The target is Testin: MGYPLQSSGAPGDYGLPYSWGHRKDIVKHWEACFRCKLNMKEGDPAVYAERAGYDKLWHPPCFVCCICSELLVDMIYFWKKGKLYCGRHYCDTEKPRCAGCDELIFSNEYTQAEGQNWHLKHFCCFECDCVLAGEIYVMVNDKPVCKPCYVKLHAAVCQCCHNVIDPEAQRVTYGNYNWHASADCFLCSCCGKCLMGQKFMPVEGMLFCSVECKKKVMS

The starting minibinder: GERRAEIITDDNATRELLDAIKEPIDRVRNSFEHTRILPVEAYLKLLRFLREVLRLLYRQAEDMEDEKAIKYIEELLKEIEELMEEIRS

This is the structural model for those sequences.
Amino acid sequence: MGYPLQSSGAPGDYGLPYSWGHRKDIVKHWEACFRCKLNMKEGDPAVYAERAGYDKLWHPPCFVCCICSELLVDMIYFWKKGKLYCGRHYCDTEKPRCAGCDELIFSNEYTQAEGQNWHLKHFCCFECDCVLAGEIYVMVNDKPVCKPCYVKLHAAVCQCCHNVIDPEAQRVTYGNYNWHASADCFLCSCCGKCLMGQKFMPVEGMLFCSVECKKKVMS
Amino acid sequence: GERRAEIITDDNATRELLDAIKEPIDRVRNSFEHTRILPVEAYLKLLRFLREVLRLLYRQAEDMEDEKAIKYIEELLKEIEELMEEIRS
């Protein structure tokens, strides 16, 4: 029983890719298996794949998914960038993975935050669980927090002006006290001198430019 | 401080993935209807395999509540069942 197929769907002509996943044949010329690179002997069974091109051949046991080694002989295979995949691992190459649930993201939209990908509903405020997709948030103790919760629960309040200090603004901190790092707020509590770039004496919620000013207020 | 959680949109990503899985279904249909170069059981084996791949994706789409993907996968599964029934008759 010599040459088996009268080809009725030659590669590239037409029809099914014979990706049932291959064309079985007998090795007729010296060639190396595409996967293991070892020589194939004349007469050995070989697998060819239309999607990969008929210039490539495999030992039947070598015709496997490049990720999980599932045998693809007589099955659907996918060929992408020089590699064979089963359907599952082909899908893995096409879709991002959610950091929240560890599943593939099939939707056309997803959230990218903190160097990771998330389903739209899986990146949420730690405090109130509101969805943060498309929103501004602040990281507090390595947890994302929406702007309203940040303001309510975590924002520093300037000791001078009593307004919330924007998380983007520079500030000066001493113990539990905070000041805007600005000429309007970082002032001596006695004389009102701007302390930016100057030596200063923090005492509780007050700032002093000198011992003299401290004595005036604290005596 | 402040950061933005970016919404990434790829309007074609899900369609392209499912279309890559749909292509073998269309090729089986075309081959069976016009050339019949394979035995009936070979066509059925291929369609059963495609059905199993889609069932795996369906479960993932359900877990993510991706209604658009669910609907498209349901349509593909229905197409496979109809084609298998046609091939058996």
């Amino acid at each position: 029983m010599g040459y088996p197929l009268q080809s009725s769907g030659a590669p590239g002509d037409y029809g099914l890719p014979y990706s049932w996943g291959h064309r079985k044949d007998i090795v007729k010329h010296w060639e190396a298996c595409f996967r293991c690179k070892l020589n194939m002997k004349e007469g050995d069974p070989a697998v060819y794949a239309e999607r990969a091109g008929y210039d490539k051949l495999w030992h039947p046991p070598c015709f496997v998914c490049c990720i999980c080694s599932e045998l693809l002989v007589d099955m659907i295979y996918f060929w992408k960038k020089g590699k064979l995949y089963c359907g599952r691992h082909y899908c893995d190459t096409e879709k991002p993975r959610c950091a929240g649930c560890d599943e593939l993201i099939f939707s056309n939209e997803y959230t990218q935050a903190e160097g990771q990908n998330w389903h739209l509903k899986h990146f949420c405020c730690f405090e109130c669980d509101c969805v943060l997709a498309g929103e501004i948030y602040v990281m507090v103790n390595d947890k994302p927090v929406c702007k309203p919760c940040y303001v309510k629960l975590h924002a520093a309040v300037c000791q001078c002006c009593h307004n919330v200090i924007d998380p983007e603004a520079q500030r000066v901190t001493y113990g539990n006290y905070n000041w805007h790092a600005s000429a309007d707020c970082f002032l001596c509590s006695c004389c009102g001198k701007c302390l930016m770039g100057q030596k200063f004496m923090p005492v509780e919620g007050m700032l002093f430019c000198s011992v003299e000013c401290k004595k005036k207020v604290m005596s | 401080g402040e950061r933005r959680a970016e919404i990434i949109t790829d309007d074609n990503a899900t369609r392209e993935l499912l279309d890559a899985i749909k292509e073998p279904i269309d090729r089986v249909r075309n081959s069976f209807e016009h050339t019949r170069i394979l035995p009936v059981e070979a066509y059925l084996k291929l369609l059963r395999f495609l059905r199993e791949v889609l069932r795996l994706l369906y479960r993932q789409a359900e877990d993510m509540e991706d209604e658009k993907a669910i609907k498209y996968i349901e349509e593909l599964l229905k197409e496979i069942e109809e084609l298998m029934e046609e091939i058996r008759s």

Nothing here has been tested at the bench: all structures and effects on binding are computed.

Problem: Does mutating the binder's leucine 17 to phenylalanine loosen its hold on the target?

Solution: No, the predicted hold becomes firmer, and this variant becomes the reference, the best design so far and the base for further mutations. Both side chains reach from the first helix to target Lys95 and Phe106, so the aromatic ring probably fills the same space better.

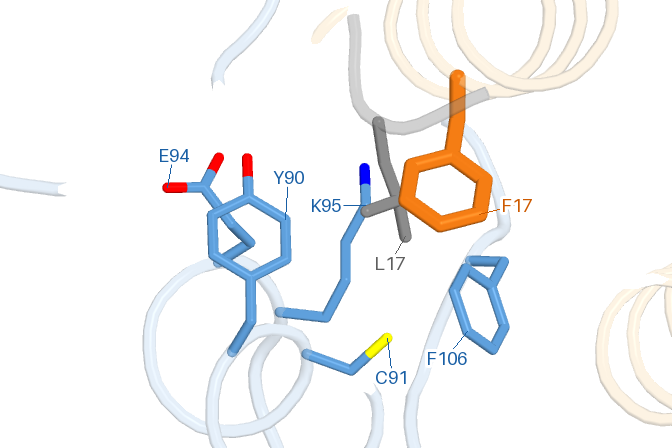
Leucine 17 (gray) to phenylalanine (orange), with target Cys91, Lys95 and Phe106 (blue). Each close-up shows one of several predicted models, with close polar atoms joined by dashes; only those that persist from model to model count as bonds in the text.

Problem: Is the proline 39 to isoleucine variant the better binder?

Solution: No, it is predicted to be far worse and is dropped. This loop proline only grazes target Trp20 and Asp74, so its value may lie in shaping the loop. The variant cannot be placed reliably on the target, leaving no contacts to compare.

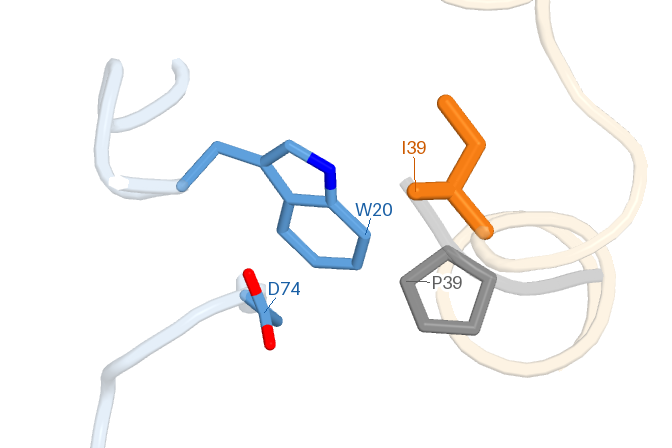
Proline 39 to isoleucine, overlaid on the reference pose near target Trp20 and Asp74.

Problem: Is arginine 27 to leucine, with alanine 42 to glycine, positive, negative or neutral for affinity?

Solution: Positive, the model suggests, and both mutations carry forward. Leucine gives up a contact with target Leu16 but removes a positive charge near target Arg51, possibly easing repulsion. Position 42, in the second helix, skims target Asp74 either way. Neither mutation can be credited alone.

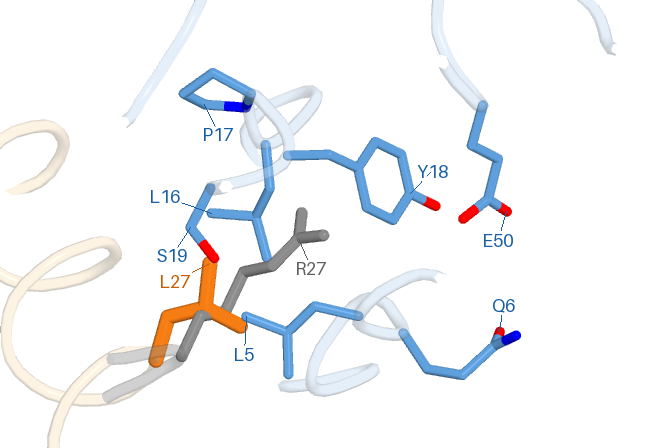
Arginine 27 to leucine, near target Leu16, Tyr18 and Glu50.

Problem: Would glutamate 23 to tyrosine improve on the reference?

Solution: No, it is a predicted sideways move, so glutamate stays. This first-helix position trades packing against target Tyr14 for a hydrogen bond to the backbone of target Ser7, apparently an even exchange.

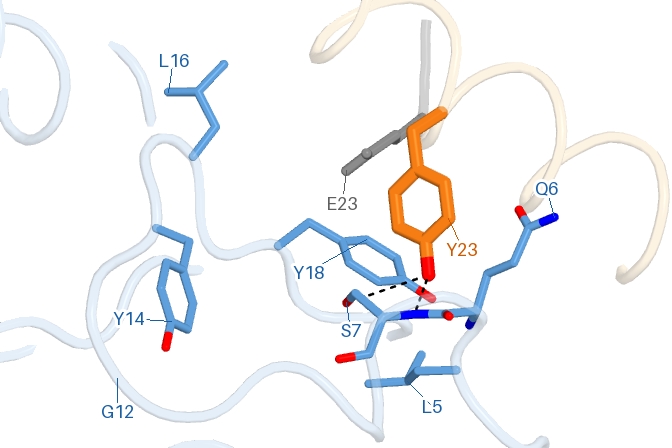
Glutamate 23 to tyrosine, near target Ser7 and Tyr14.

Problem: Do glutamate 6 to arginine and aspartate 63 to threonine give better affinity?

Solution: No, predicted affinity is poorer, and neither is kept. On the binder's strand, Arg6 retains the backbone pairing with target Gln112 and adds a hydrogen bond to it. However, Thr63 loses a backbone hydrogen bond to target Lys121. Either mutation could be responsible.

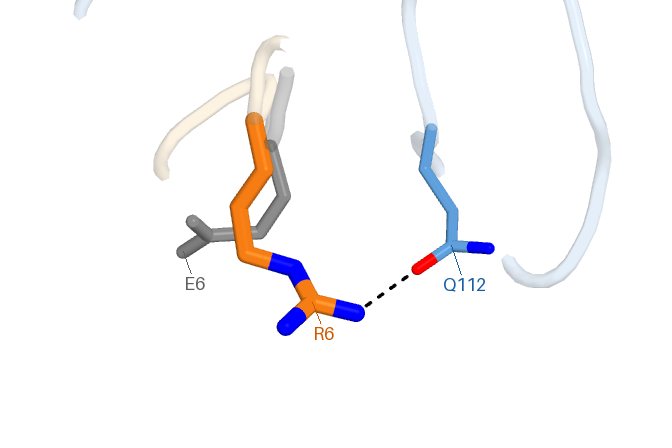
Glutamate 6 to arginine, beside target Gln112.

Problem: Does leucine 57 to lysine weaken the binder's grip?

Solution: Yes, the modelled grip weakens, so leucine stays. Lysine still lies against target Phe106 and bonds to its backbone, but binder Thr14 loses its bonds to the backbone of target Phe106 and Asn108. A charge probably suits this greasy part of the second helix poorly.

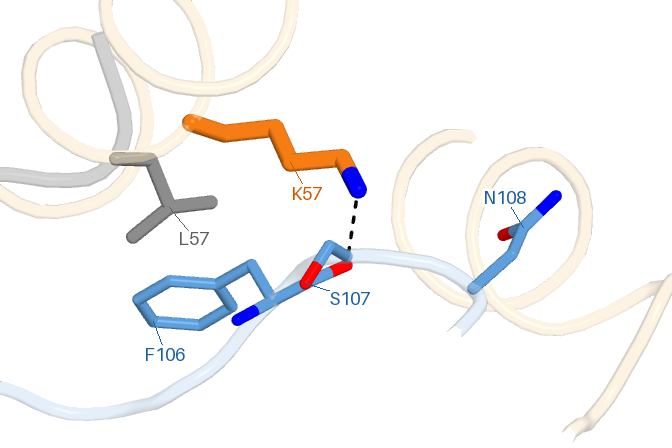
Leucine 57 to lysine, near target Phe106, Ser107 and Asn108.

Problem: Do alanine 5 to serine and threonine 14 to serine make a better binder?

Solution: No, the pair is predicted to be worse and is discarded. Ser5 adds hydrogen bonds to the target backbone but stops packing against target Tyr137, while Ser14 loses the bond to the backbone of target Asn108. A hydroxyl may be unwelcome among the aromatics around position 5, though the two effects cannot be separated.

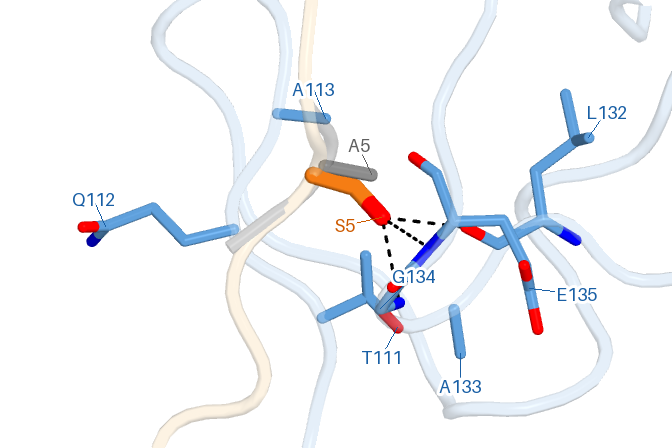
Alanine 5 to serine, near target Leu132, Gly134 and Glu135.

Problem: How does aspartate 11 to glutamate, with phenylalanine 17 to methionine, rate for affinity?

Solution: Neutral, by prediction, so the reference stands. Loop position 11 bonds to target Asn108 through its backbone, which either side chain allows. Met17 keeps target Phe106 but lets go of Cys91 and Lys95, a loss the outcome does not reflect.

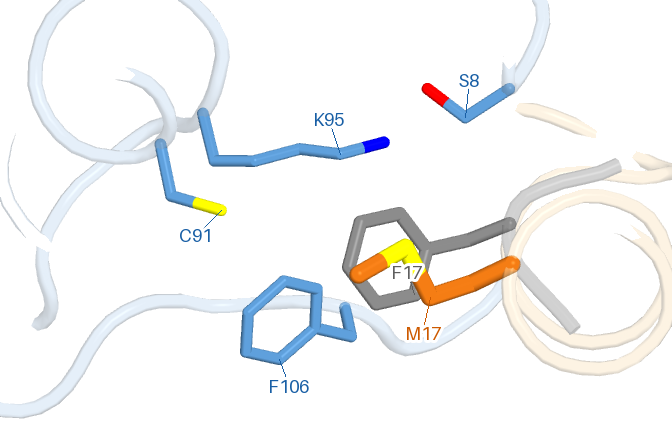
Phenylalanine 17 to methionine, near target Cys91, Lys95 and Phe106.

Problem: Would switching to the alanine 20 to phenylalanine variant be an improvement?

Solution: Yes, a large predicted improvement, and it becomes the reference. Alanine makes no lasting contact, whereas phenylalanine reaches from the first helix to target Tyr14, Phe78 and Tyr90. Burying a ring in this aromatic cluster likely explains the gain.

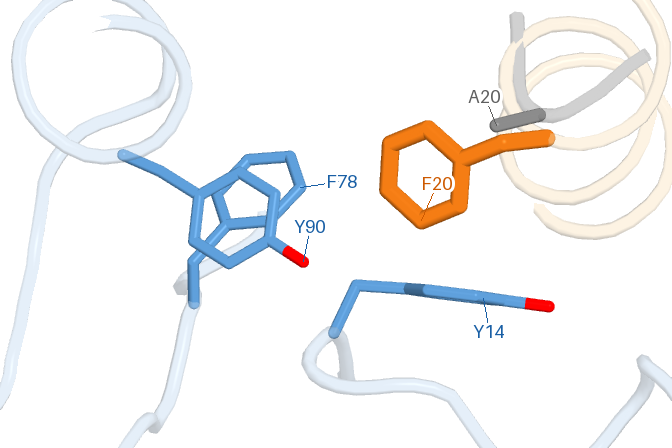
Alanine 20 to phenylalanine, with target Tyr14, Phe78 and Tyr90.

Problem: Does glutamate 23 to glycine give better affinity than the reference has?

Solution: Yes, computed affinity is better, and glycine is kept. Glutamate packs against and hydrogen-bonds to target Tyr14, which glycine hardly reaches. Removing the side chain may let the helix settle closer, since binder Ser31 now meets target Leu16.

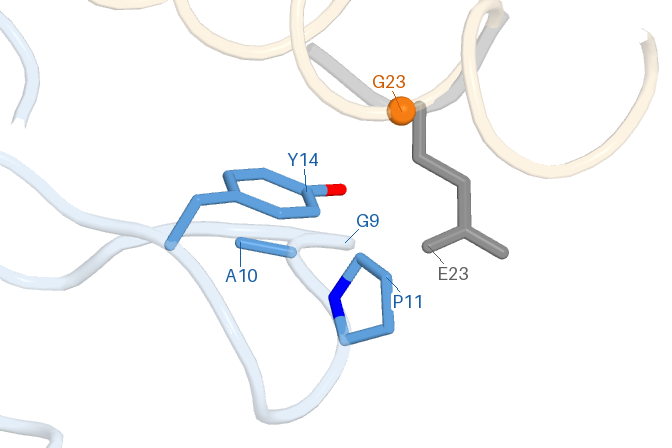
Glutamate 23 to glycine, near target Pro11 and Tyr14.

Problem: Do phenylalanine 20 to alanine and glutamate 52 to asparagine reduce the hold?

Solution: Yes, the predicted hold is reduced, and both are set aside. Position 20 loses its packing with target Tyr14 and Tyr90, and position 52, in the second helix, loses its salt bridge to target Arg88. The earlier result at 20 implicates the missing ring, while the bridge's share is unknown.

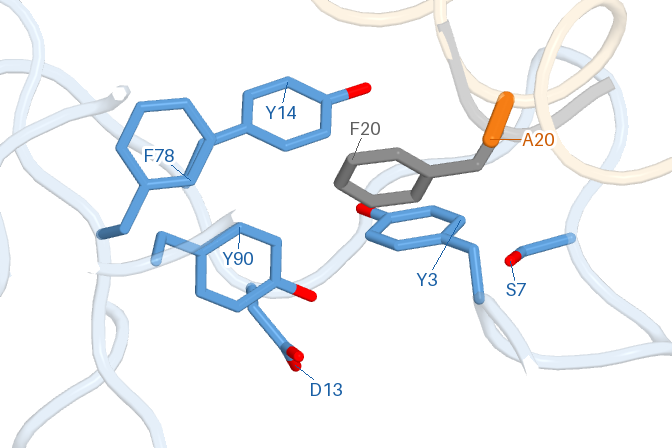
Phenylalanine 20 to alanine, with target Tyr14, Phe78 and Tyr90.

Problem: Is phenylalanine 49 to tyrosine expected to bind better?

Solution: No, it is expected to bind worse, so phenylalanine remains. Its ring rests on target Gly87, Arg88 and Cys91, whereas tyrosine only brushes the first two. There may be no room for a hydroxyl against this target helix.

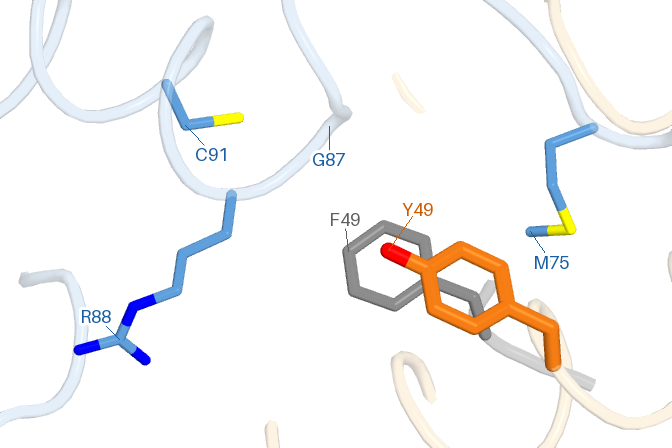
Phenylalanine 49 to tyrosine, near target Gly87, Arg88 and Cys91.

Problem: Is glutamine 60 to methionine a plus, a minus or neither for affinity?

Solution: A predicted minus, and it is not kept. From the second helix, glutamine hydrogen-bonds to target His119 and the backbone of target Leu104 and Phe106. Methionine lies against target Phe106 and Ser107 but lacks the amide for those bonds, which is the likely cost.

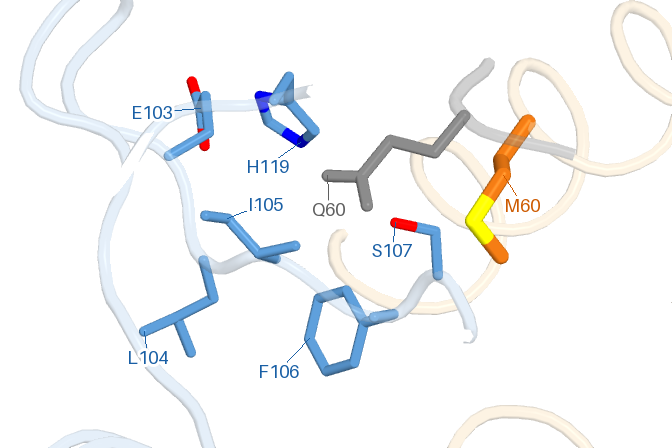
Glutamine 60 to methionine, near target Leu104, Phe106, Ser107 and His119.

Problem: Would aspartate 10 to proline, with asparagine 30 to aspartate, improve the design?

Solution: No, it is a large predicted setback, and the reference holds. Pro10 touches target Asn108 and Tyr110, but binder residues 10, 11 and 13 all lose backbone hydrogen bonds to Asn108. Proline, rigid and without an amide hydrogen, is the likelier cause because position 30 makes no stable contact either way, but it is not tested alone.

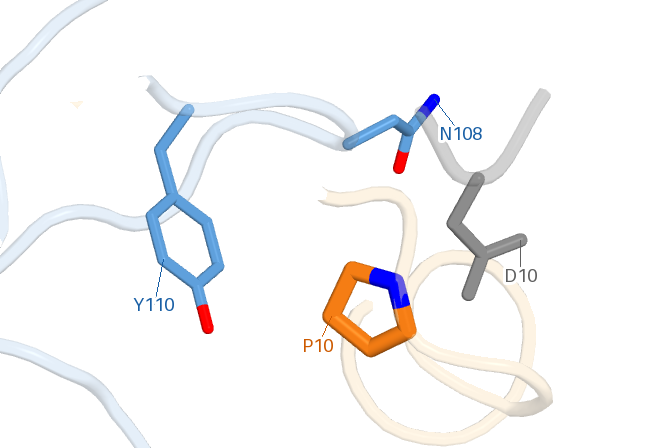
Aspartate 10 to proline, with the reference overlaid on the new pose near target Asn108 and Tyr110.

Problem: Do phenylalanine 17 to tryptophan and valine 53 to isoleucine raise affinity?

Solution: No, modelled affinity falls, and both are dropped. Trp17 still meets target Cys91, Lys95 and Phe106, and Ile53 still meets Phe106. The added bulk may nudge the second helix, as binder Gln60 loses its bond to target Leu104 and binder Met64 leaves target Leu120.

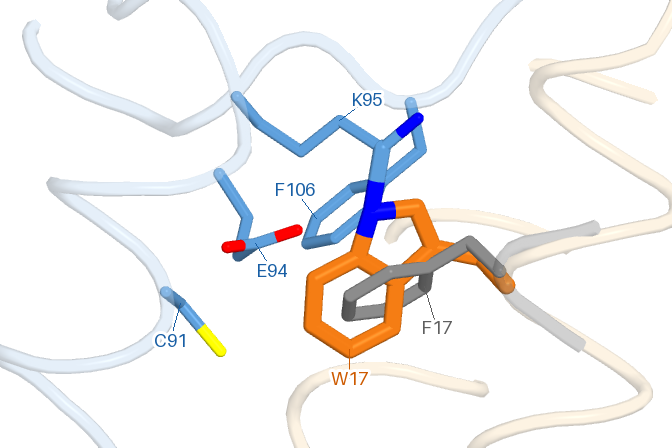
Phenylalanine 17 to tryptophan, near target Cys91, Glu94, Lys95 and Phe106.

Problem: Does phenylalanine 17 to tryptophan alone loosen the hold?

Solution: Yes, the computed hold is looser, so phenylalanine stays. Tryptophan keeps the same partners, but despite new contacts elsewhere, binder Thr14 loses its bond to target Phe106 and binder Phe20 leaves target Tyr14. The larger ring seems to displace its neighbours.

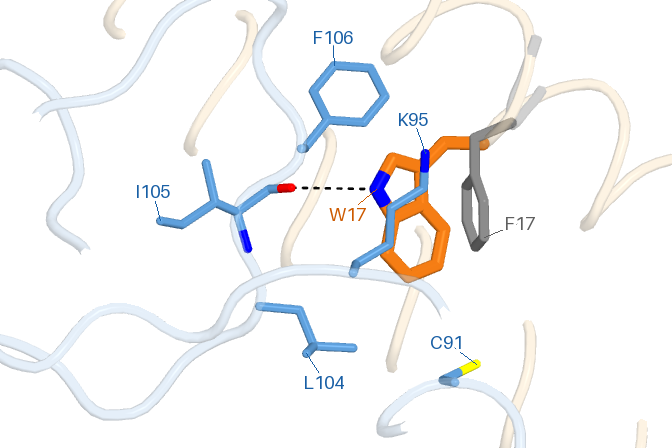
Phenylalanine 17 to tryptophan, near target Cys91, Lys95, Leu104 and Phe106.

Problem: Is a variant with isoleucine 8 to glutamate and phenylalanine 20 to leucine the better binder?

Solution: No, it is predicted to be worse and is not adopted. Glu8 preserves the strand's contacts with target Tyr110 and Gln112, while Leu20 exchanges target Tyr14 and Tyr90 for Glu94. Lost aromatic packing is a plausible cause, though the new charge may contribute.

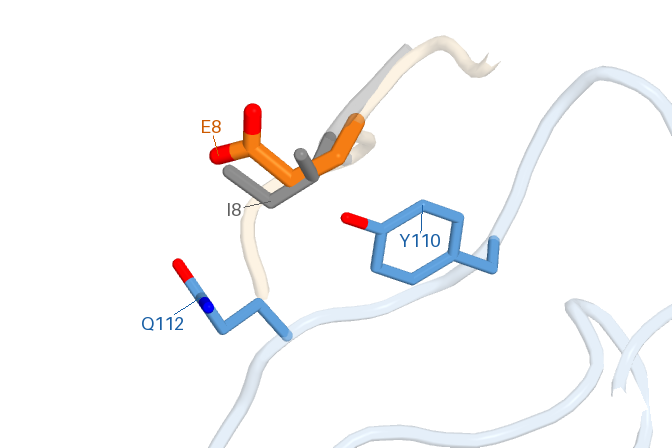
Isoleucine 8 to glutamate, beside target Tyr110 and Gln112.

Problem: On its own, is phenylalanine 17 to methionine positive, negative or neutral?

Solution: Negative for predicted affinity, so the reference is unchanged. Methionine keeps target Lys95 and Phe106 but loses Cys91, and binder Phe20 slips off target Tyr14. A flexible chain may fill this space less well than a ring. The earlier neutral result came with a second mutation and before Phe20 and Gly23, so context may matter.

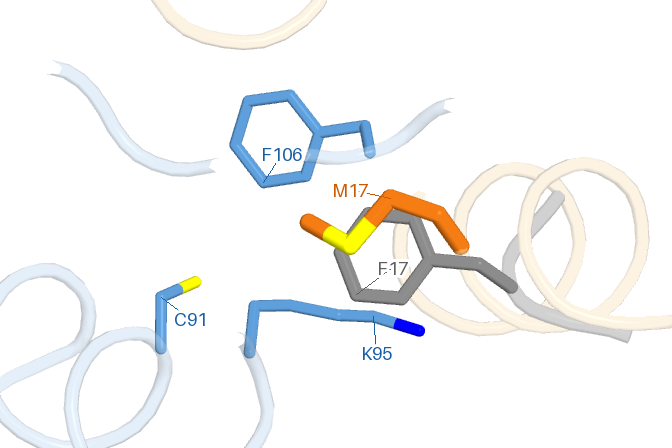
Phenylalanine 17 to methionine, with target Cys91, Lys95 and Phe106.

The best design combines leucine 17 to phenylalanine, alanine 20 to phenylalanine, glutamate 23 to glycine, arginine 27 to leucine and alanine 42 to glycine. It is predicted to bind far better than the start, with a confidently modelled interface.

Its sequence: GERRAEIITDDNATREFLDFIKGPIDLVRNSFEHTRILPVEGYLKLLRFLREVLRLLYRQAEDMEDEKAIKYIEELLKEIEELMEEIRS

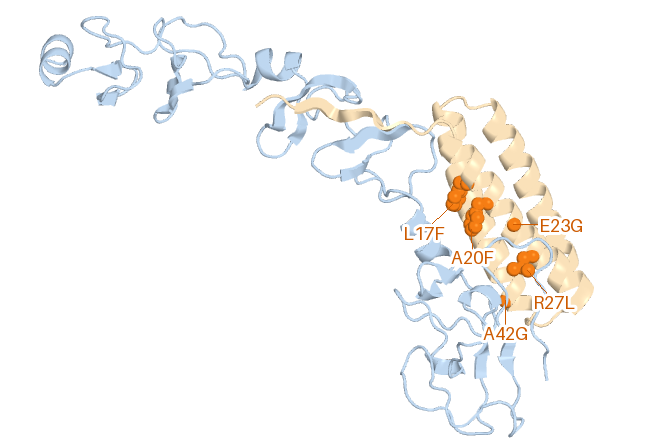
The final complex, with the target pale blue, the binder pale orange and side chains that differ from the start as orange spheres.

What does Testin want from a binder? The predictions favor phenylalanine at three binder positions: 17 against target Cys91, Lys95 and Phe106, 20 against target Tyr14 and Tyr90, and 49 against the target helix at Gly87. They also favor glycine at 23 and, around target Phe106, a hydrophobic Leu57 and a hydrogen-bonding Gln60. Paired mutations give weaker support to alanine at 5, threonine at 14, an uncharged residue at 27 and a glutamate at 52 facing target Arg88.

The binder's strand and the loop after it should keep their backbone hydrogen bonds, especially to target Asn108, which argues against proline at 10. The predictions also advise against replacing Pro39, adding a positive charge at 57 or a hydroxyl at 49, and crowding position 17 with tryptophan.